Designing a helical minibinder against the DNA translocase FtsK

The target is the DNA translocase FtsK from Streptomyces, a motor protein that moves DNA during cell division; the sequence used here may be one domain of it. The binder is a 93-residue minibinder.

Target sequence: MPRMATPSTPATVPPLERAIELVATRQHGAVSALQRWMRISFREANDLMNQMHQLGHVGPASGSRARDVYVRRCDQCGRIGKRAFTVLEAPGINPITVCTAKAACRKRWPKPLVDDAA

Starting design: QSKEEYSPEAVAREVEDMIAALRVLPADAVEVAYGVLLRRLRRAMRQSLRFWEREIGASPAELEEIRRQFRPLLREFRRGFERRMREIARAAQ

Every structure here, and every verdict on binding, is calculated by a structure prediction model; nothing was measured in a laboratory.

In the predicted complex, the starting design lays its first two helices, and the loop between them, against the target. On helix 1, the binder's D17 touches the target's G92 and A21 touches I93. In the loop, L25 rests on L88 and A90, and A29 on L88. On helix 2, V32 meets V98, V36 meets D75 and I96, and L37 sits against I93 and I96. The polar contacts are also on helix 2: R39 hydrogen-bonds to the backbone of D75, while R40 forms a salt bridge with D75 and hydrogen-bonds to the backbone of N94 and P95. This design is the first template. Each mutation below is made on the current template, which changes only when a design comes out ahead of it.

1. What happens when L37, in the middle of helix 2, becomes lysine (L37K)? The design comes out far behind the template in the prediction, so the template stays. Leucine nestles against the target's I93 and I96. Lysine still touches both and adds a hydrogen bond to the backbone of N94, but R40 loses its own bond there and D17 leaves G92. A likely reason is that a positive charge is poorly suited to a spot beside two isoleucines.

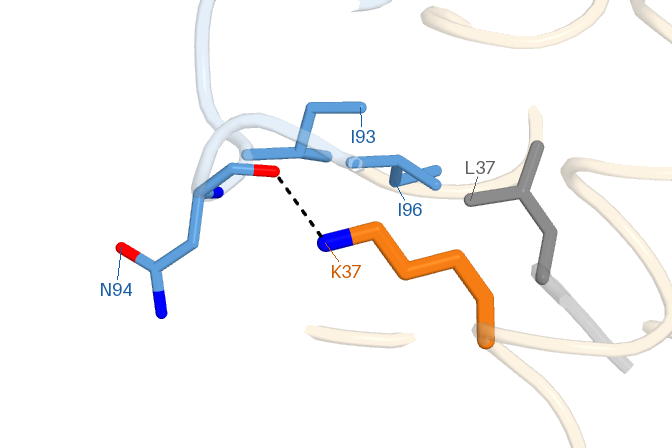
Close-up of L37K, with the old side chain in gray, the new one in orange and the target's I93, N94 and I96 in blue. Each close-up shows one of several predicted models, with close polar atoms joined by dashes; the text follows the consensus of the predictions, so the two can differ.

2. Can A21, on the face of helix 1 that meets the target, take a slightly larger side chain, valine (A21V)? The design comes out level with the template, which is kept. Alanine touches I93; valine touches I93 and A90. Elsewhere L25 lets go of L88, while R42 picks up a contact with D116. The extra greasy surface may simply be offset by what shifts around it.

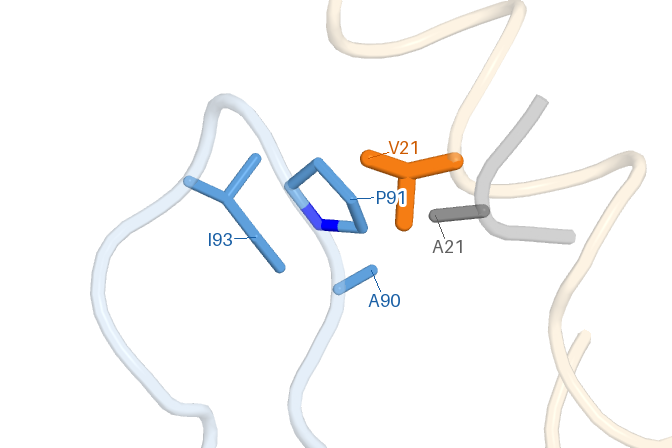
Close-up of A21V with the target's A90, P91 and I93.

3. How does the loop after helix 1 respond when L25 becomes histidine (L25H)? This design comes out behind in the prediction, and the template is unchanged. Leucine covers L88 and A90 on the target, whereas histidine holds no lasting contact. The binder also settles in a different position, so the loss cannot be pinned on this one side chain. Histidine is more polar than leucine, which probably makes it a weaker partner for that greasy patch.

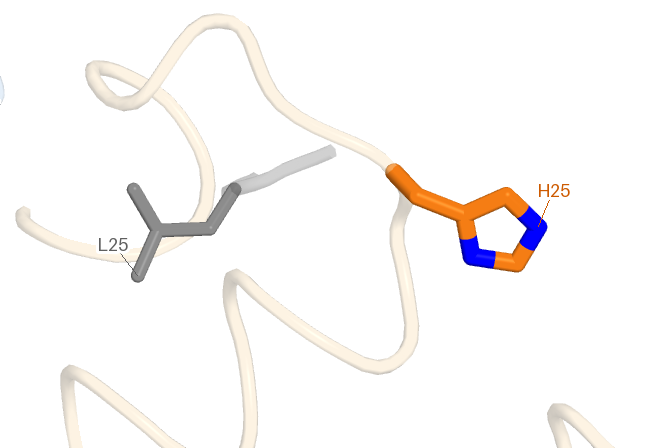
Close-up of L25H, with the old binder laid onto the new pose.

4. What if A21 becomes leucine (A21L), one step larger than valine? The design comes out behind the template, which remains in place. Like valine, leucine reaches both A90 and I93. This time, though, L37 loses its contact with I93, and D17 moves from G92 to I93. Leucine is greasy enough for the site, so its bulk is the likelier problem: it seems to crowd the neighbors that share I93.

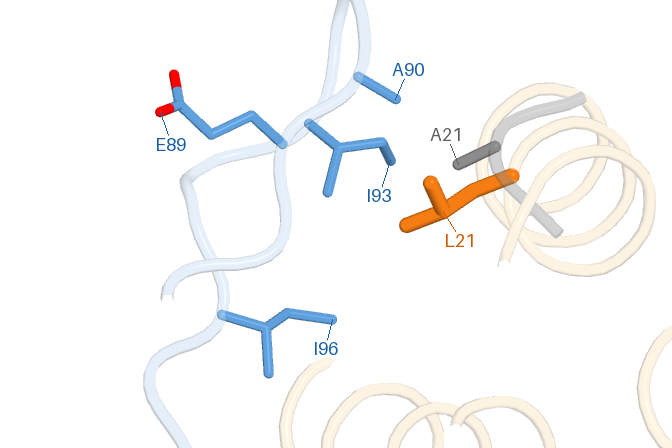
Close-up of A21L with the target's E89, A90, I93 and I96.

5. And if A21 becomes tyrosine (A21Y), a large aromatic residue? It comes out far behind in the prediction, and the template stands. Tyrosine gains plenty on paper: contacts with A90, I93 and I96, plus a hydrogen bond to the backbone of L88. In exchange, D17 comes away from G92 and L37 from I93. Size again looks like the trouble, since the new contacts displace older ones.

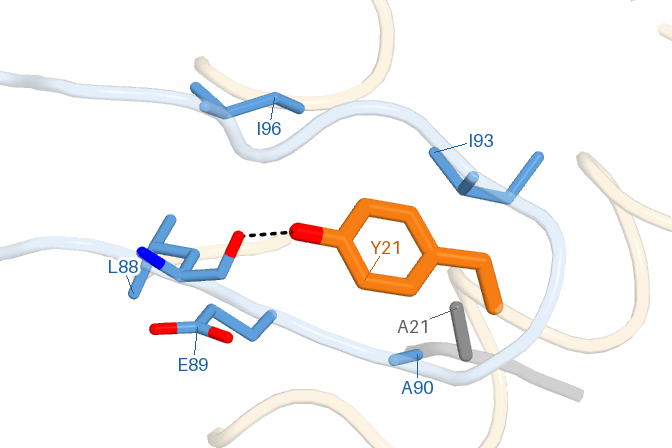
Close-up of A21Y with the target's L88, E89, A90, I93 and I96.

6. What does proline do at L37, within helix 2 (L37P)? The design comes out far behind, and the template is retained. Leucine's place against I93 and I96 has no dependable replacement, because the model does not settle on a trustworthy arrangement of the complex. Proline usually disrupts a helix when placed inside one, and this helix carries much of the interface, so a disturbed helix is a reasonable suspicion.

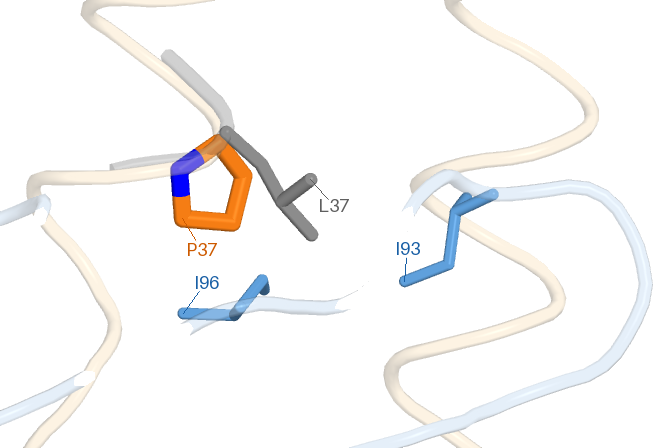
Close-up of L37P with the target's I93 and I96.

7. Does A21 tolerate a negative charge, as glutamate (A21E)? This one comes out far behind in the prediction, leaving the template as it was. Glutamate still touches I93, as alanine does, but the surroundings rearrange. D17 loses G92, L37 loses I93 and R39 loses its hydrogen bond to D75's backbone; L25 now meets I93, V32 meets L88 and R40 meets the target's A5. A charge pressed against an isoleucine is probably unfavorable.

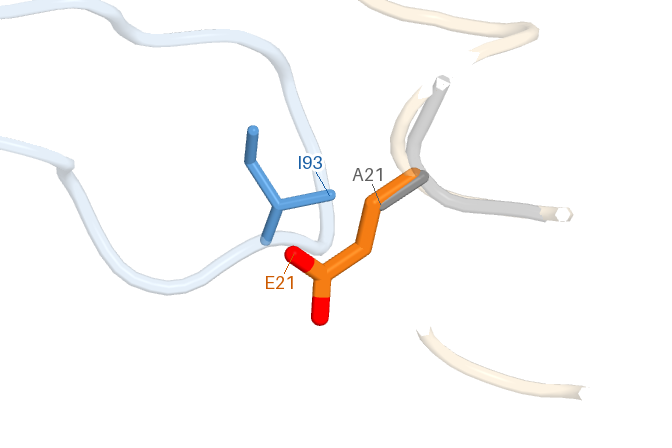
Close-up of A21E with the target's I93, the old binder laid onto the new pose.

8. Would a positive charge at the same place, arginine (A21R), fare differently? The design comes out far behind, and the template carries on. Alanine's small contact with I93 is not replaced by anything that can be read with trust, since the predicted placement of the binder is unreliable. Arginine is both long and charged, and either property could be at fault in this tight, greasy spot.

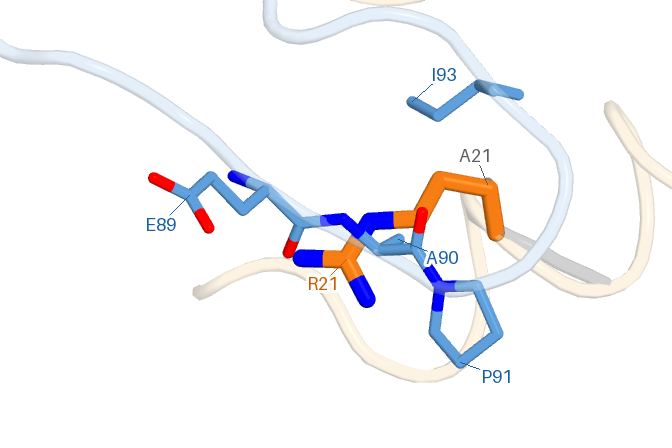
Close-up of A21R with the target's E89, A90, P91 and I93, the variant laid onto the earlier design's pose.

9. Can A33, near the start of helix 2, be filled out with phenylalanine (A33F)? The design comes out behind the template, so nothing is carried forward. Alanine only grazes I96. Phenylalanine spreads over L88, E89, A90 and I96, yet L25 and A29 both lose their hold on L88. The bulky ring seems to take space that the loop was already using.

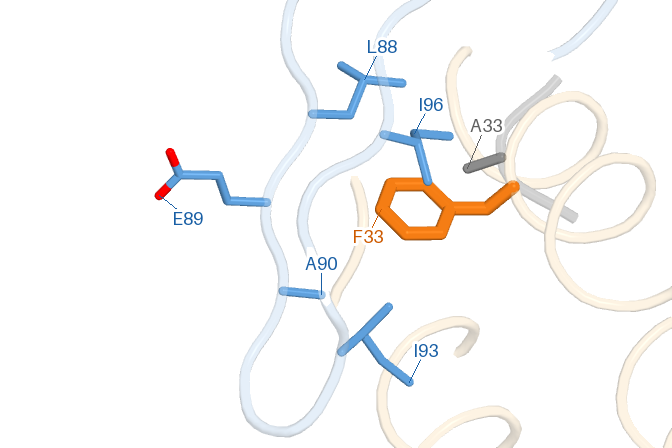
Close-up of A33F with the target's L88, E89, A90, I93 and I96.

10. What becomes of V36, facing the target from helix 2, when it is changed to arginine (V36R)? It comes out far behind in the prediction; the template holds. Valine sits against D75 and I96. For arginine the model offers no placement worth reading in detail. The acidic D75 might seem to invite a positive charge, but R40 already pairs with it, and a long charged chain is likely a poor substitute for valine beside I96.

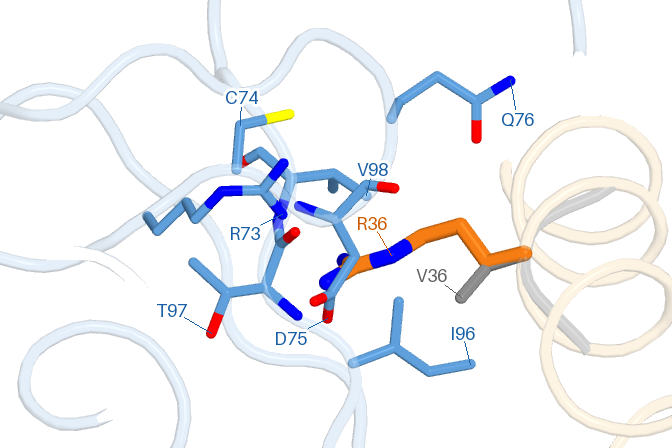
Close-up of V36R with the target's R73, C74, D75, Q76, I96, T97 and V98, the variant laid onto the earlier design's pose.

11. What if E14, on helix 1 before the main contact residues, becomes methionine (E14M)? The design comes out ahead of the template and replaces it. Neither glutamate nor methionine keeps a lasting contact with the target, though the binder shifts somewhat in its seat. The contacts therefore do not explain the gain.

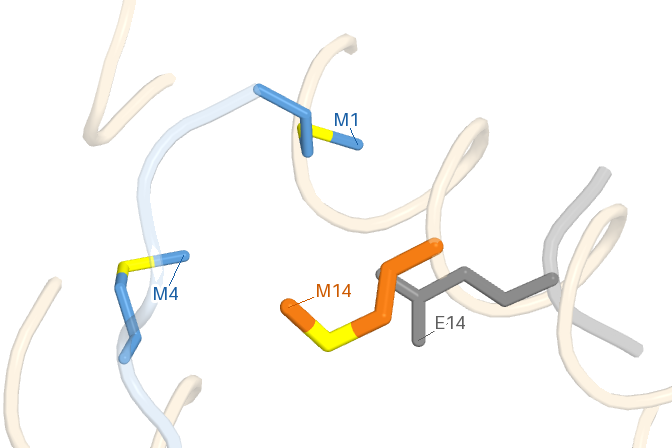
Close-up of E14M with the target's M1 and M4.

12. With M14 now in the template, how does A21 take to histidine (A21H)? The design comes out far behind, and the E14M template is kept. Histidine touches A90 as well as I93, but D17 loses G92 and L25 loses A90. A ring that is both larger and more polar than alanine probably fits badly here.

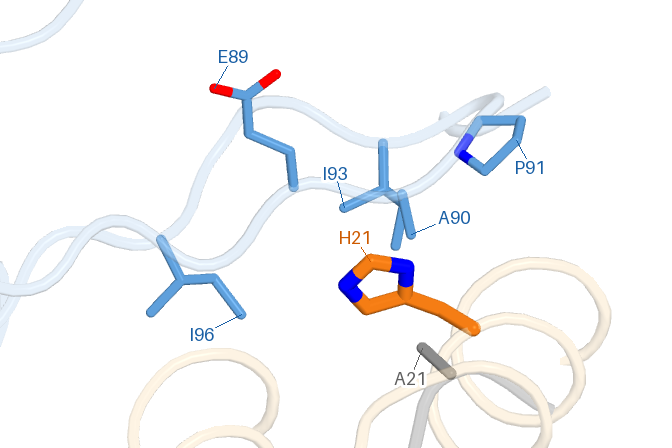
Close-up of A21H with the target's E89, A90, P91, I93 and I96.

13. Does a large aromatic residue help near the beginning of helix 1, where A10 becomes tryptophan (A10W)? The design comes out even with the template, which does not change. Neither side chain makes a steady contact with the target, although the binder moves slightly. With no stable partner, tryptophan's large surface appears to have little to act on.

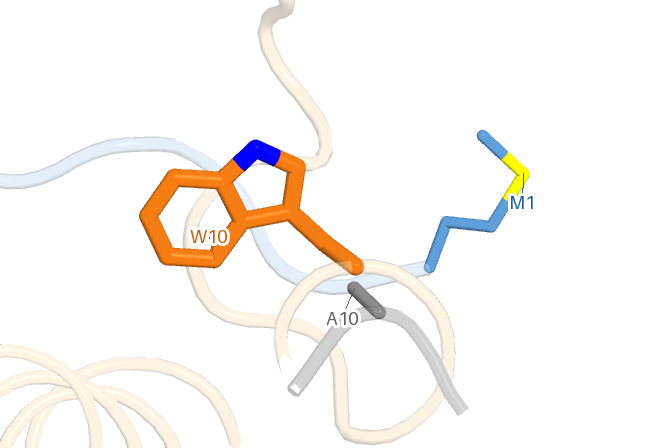
Close-up of A10W with the target's M1.

14. Does position 14 need methionine, or will glutamine serve (M14Q)? The two come out about equal in the prediction, and methionine stays in the template. Neither residue holds the target steadily. Glutamine is polar but uncharged, so the earlier gain may owe more to losing glutamate's negative charge than to anything special about methionine.

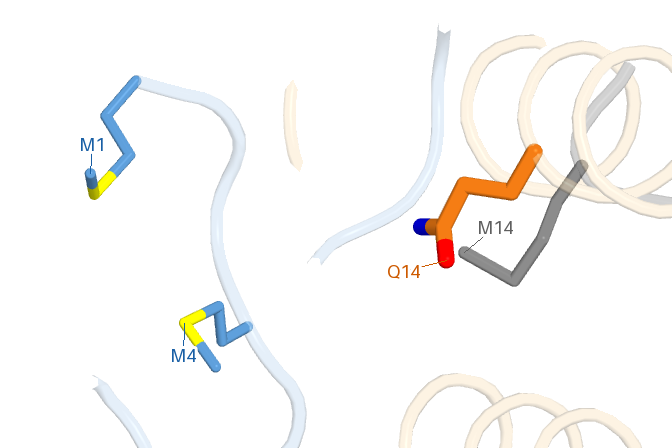
Close-up of M14Q with the target's M1 and M4.

15. Can another greasy side chain stand in for L37, namely methionine (L37M)? The design comes out on a par with the template, and leucine is kept. Both residues touch I93 and I96, and no other contact changes. Methionine is similar to leucine in size and greasiness, which probably explains the tie.

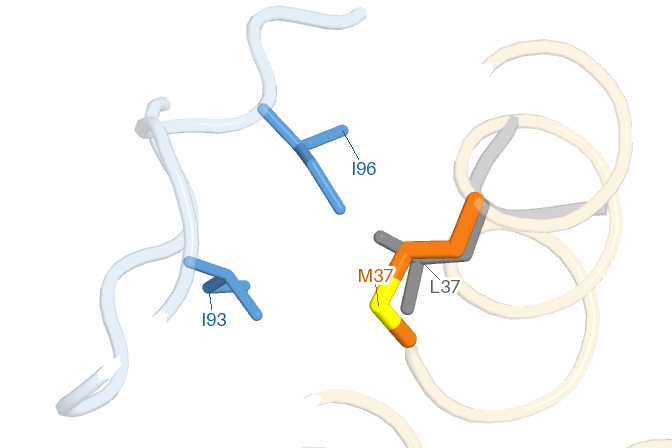
Close-up of L37M with the target's I93 and I96.

16. What does the loop gain or lose when A29 becomes arginine (A29R)? This design comes out ahead in the prediction and becomes the new template, now carrying E14M/A29R. Alanine touches only L88. Arginine keeps L88, adds K102 and hydrogen-bonds to the backbone of C99 and T100. Nearby, D28 forms a salt bridge with K102, and E31 forms one with R106 while touching W109. Arginine's length and polarity plausibly let it grip a stretch that alanine is too short to reach.

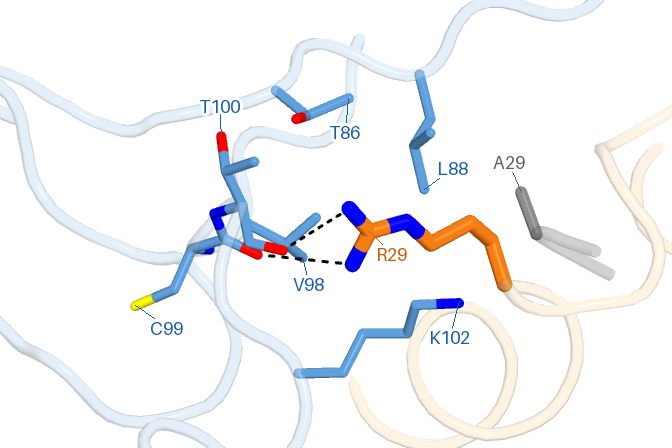
Close-up of A29R with the target's T86, L88, V98, C99, T100 and K102.

17. Is a greasy residue enough at position 29, with valine in place of arginine (R29V)? The design comes out behind, so R29 stays. Valine touches L88 but loses K102 and the hydrogen bonds to C99 and T100. The salt bridges of D28 and E31 disappear too, as does E31's contact with W109. The neighbors' contacts seem to depend on arginine being there.

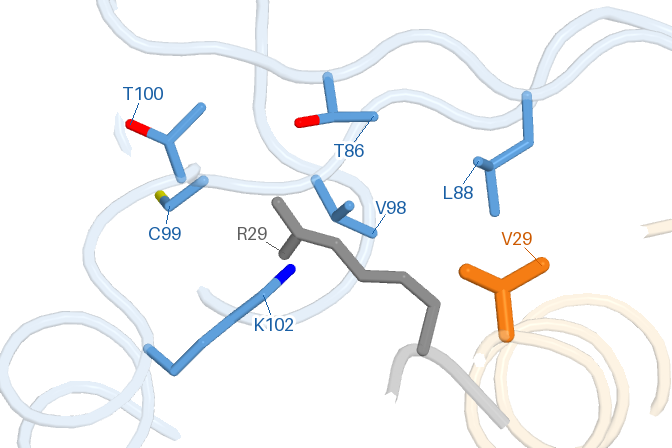
Close-up of R29V with the target's T86, L88, V98, C99, T100 and K102.

18. What if R23, on helix 1, has its charge reversed to glutamate (R23E)? The design comes out no different from the template, which stays as it is. Neither side chain has a lasting contact with the target, so the sign of the charge probably matters little at this position.

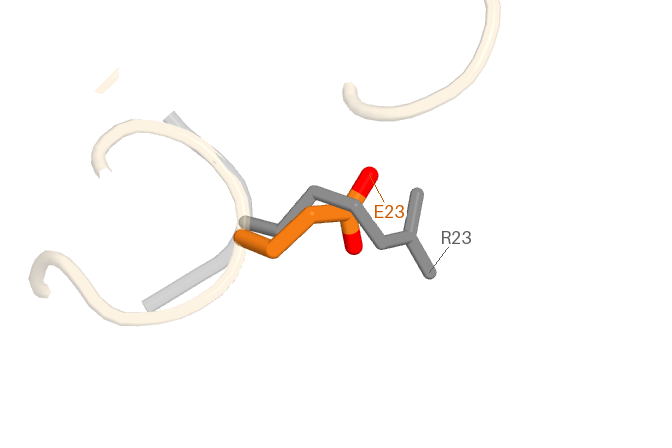
Close-up of R23E, with no target residue close enough to be drawn.

The best design overall is therefore the template with E14M/A29R, which comes out far ahead of the starting design in the prediction.

Final design: QSKEEYSPEAVARMVEDMIAALRVLPADRVEVAYGVLLRRLRRAMRQSLRFWEREIGASPAELEEIRRQFRPLLREFRRGFERRMREIARAAQ

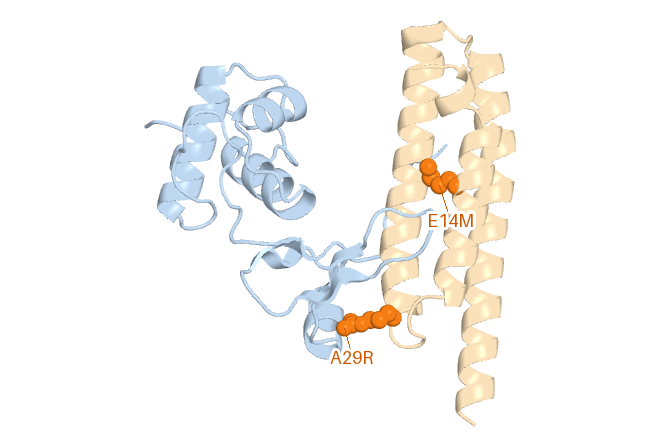
The whole final complex, with the target in pale blue, the binder in pale orange and the side chains that differ from the start as orange spheres.

What does this target want from a binder? The predictions favor a greasy center with polar grips around it. At the center, position 37 needs a flexible, greasy side chain against I93 and I96: leucine and methionine do equally well, while lysine and proline fall far behind. V36 and L25 also look best left greasy, though each was tested with only one replacement, and the histidine at 25 moved the whole binder.

Position 21 calls for something small. Alanine and valine are level, leucine is already too much, and tyrosine, histidine, glutamate and arginine are far worse. Gaining contacts there is no guarantee of a better design, and A33F teaches the same lesson.

At the rim, position 29 favors a long, positively charged side chain that can reach the backbone of C99 and T100, with D28 and E31 pairing with K102 and R106 alongside. R39 and R40 hold the D75 side in the final model, but neither was mutated, so their importance is inferred from contacts alone. Position 14 seems to prefer an uncharged residue, for reasons the contacts leave open. Above all, the predictions advise against putting charge or bulk into the greasy center, and against counting on changes at positions that never settle against the target.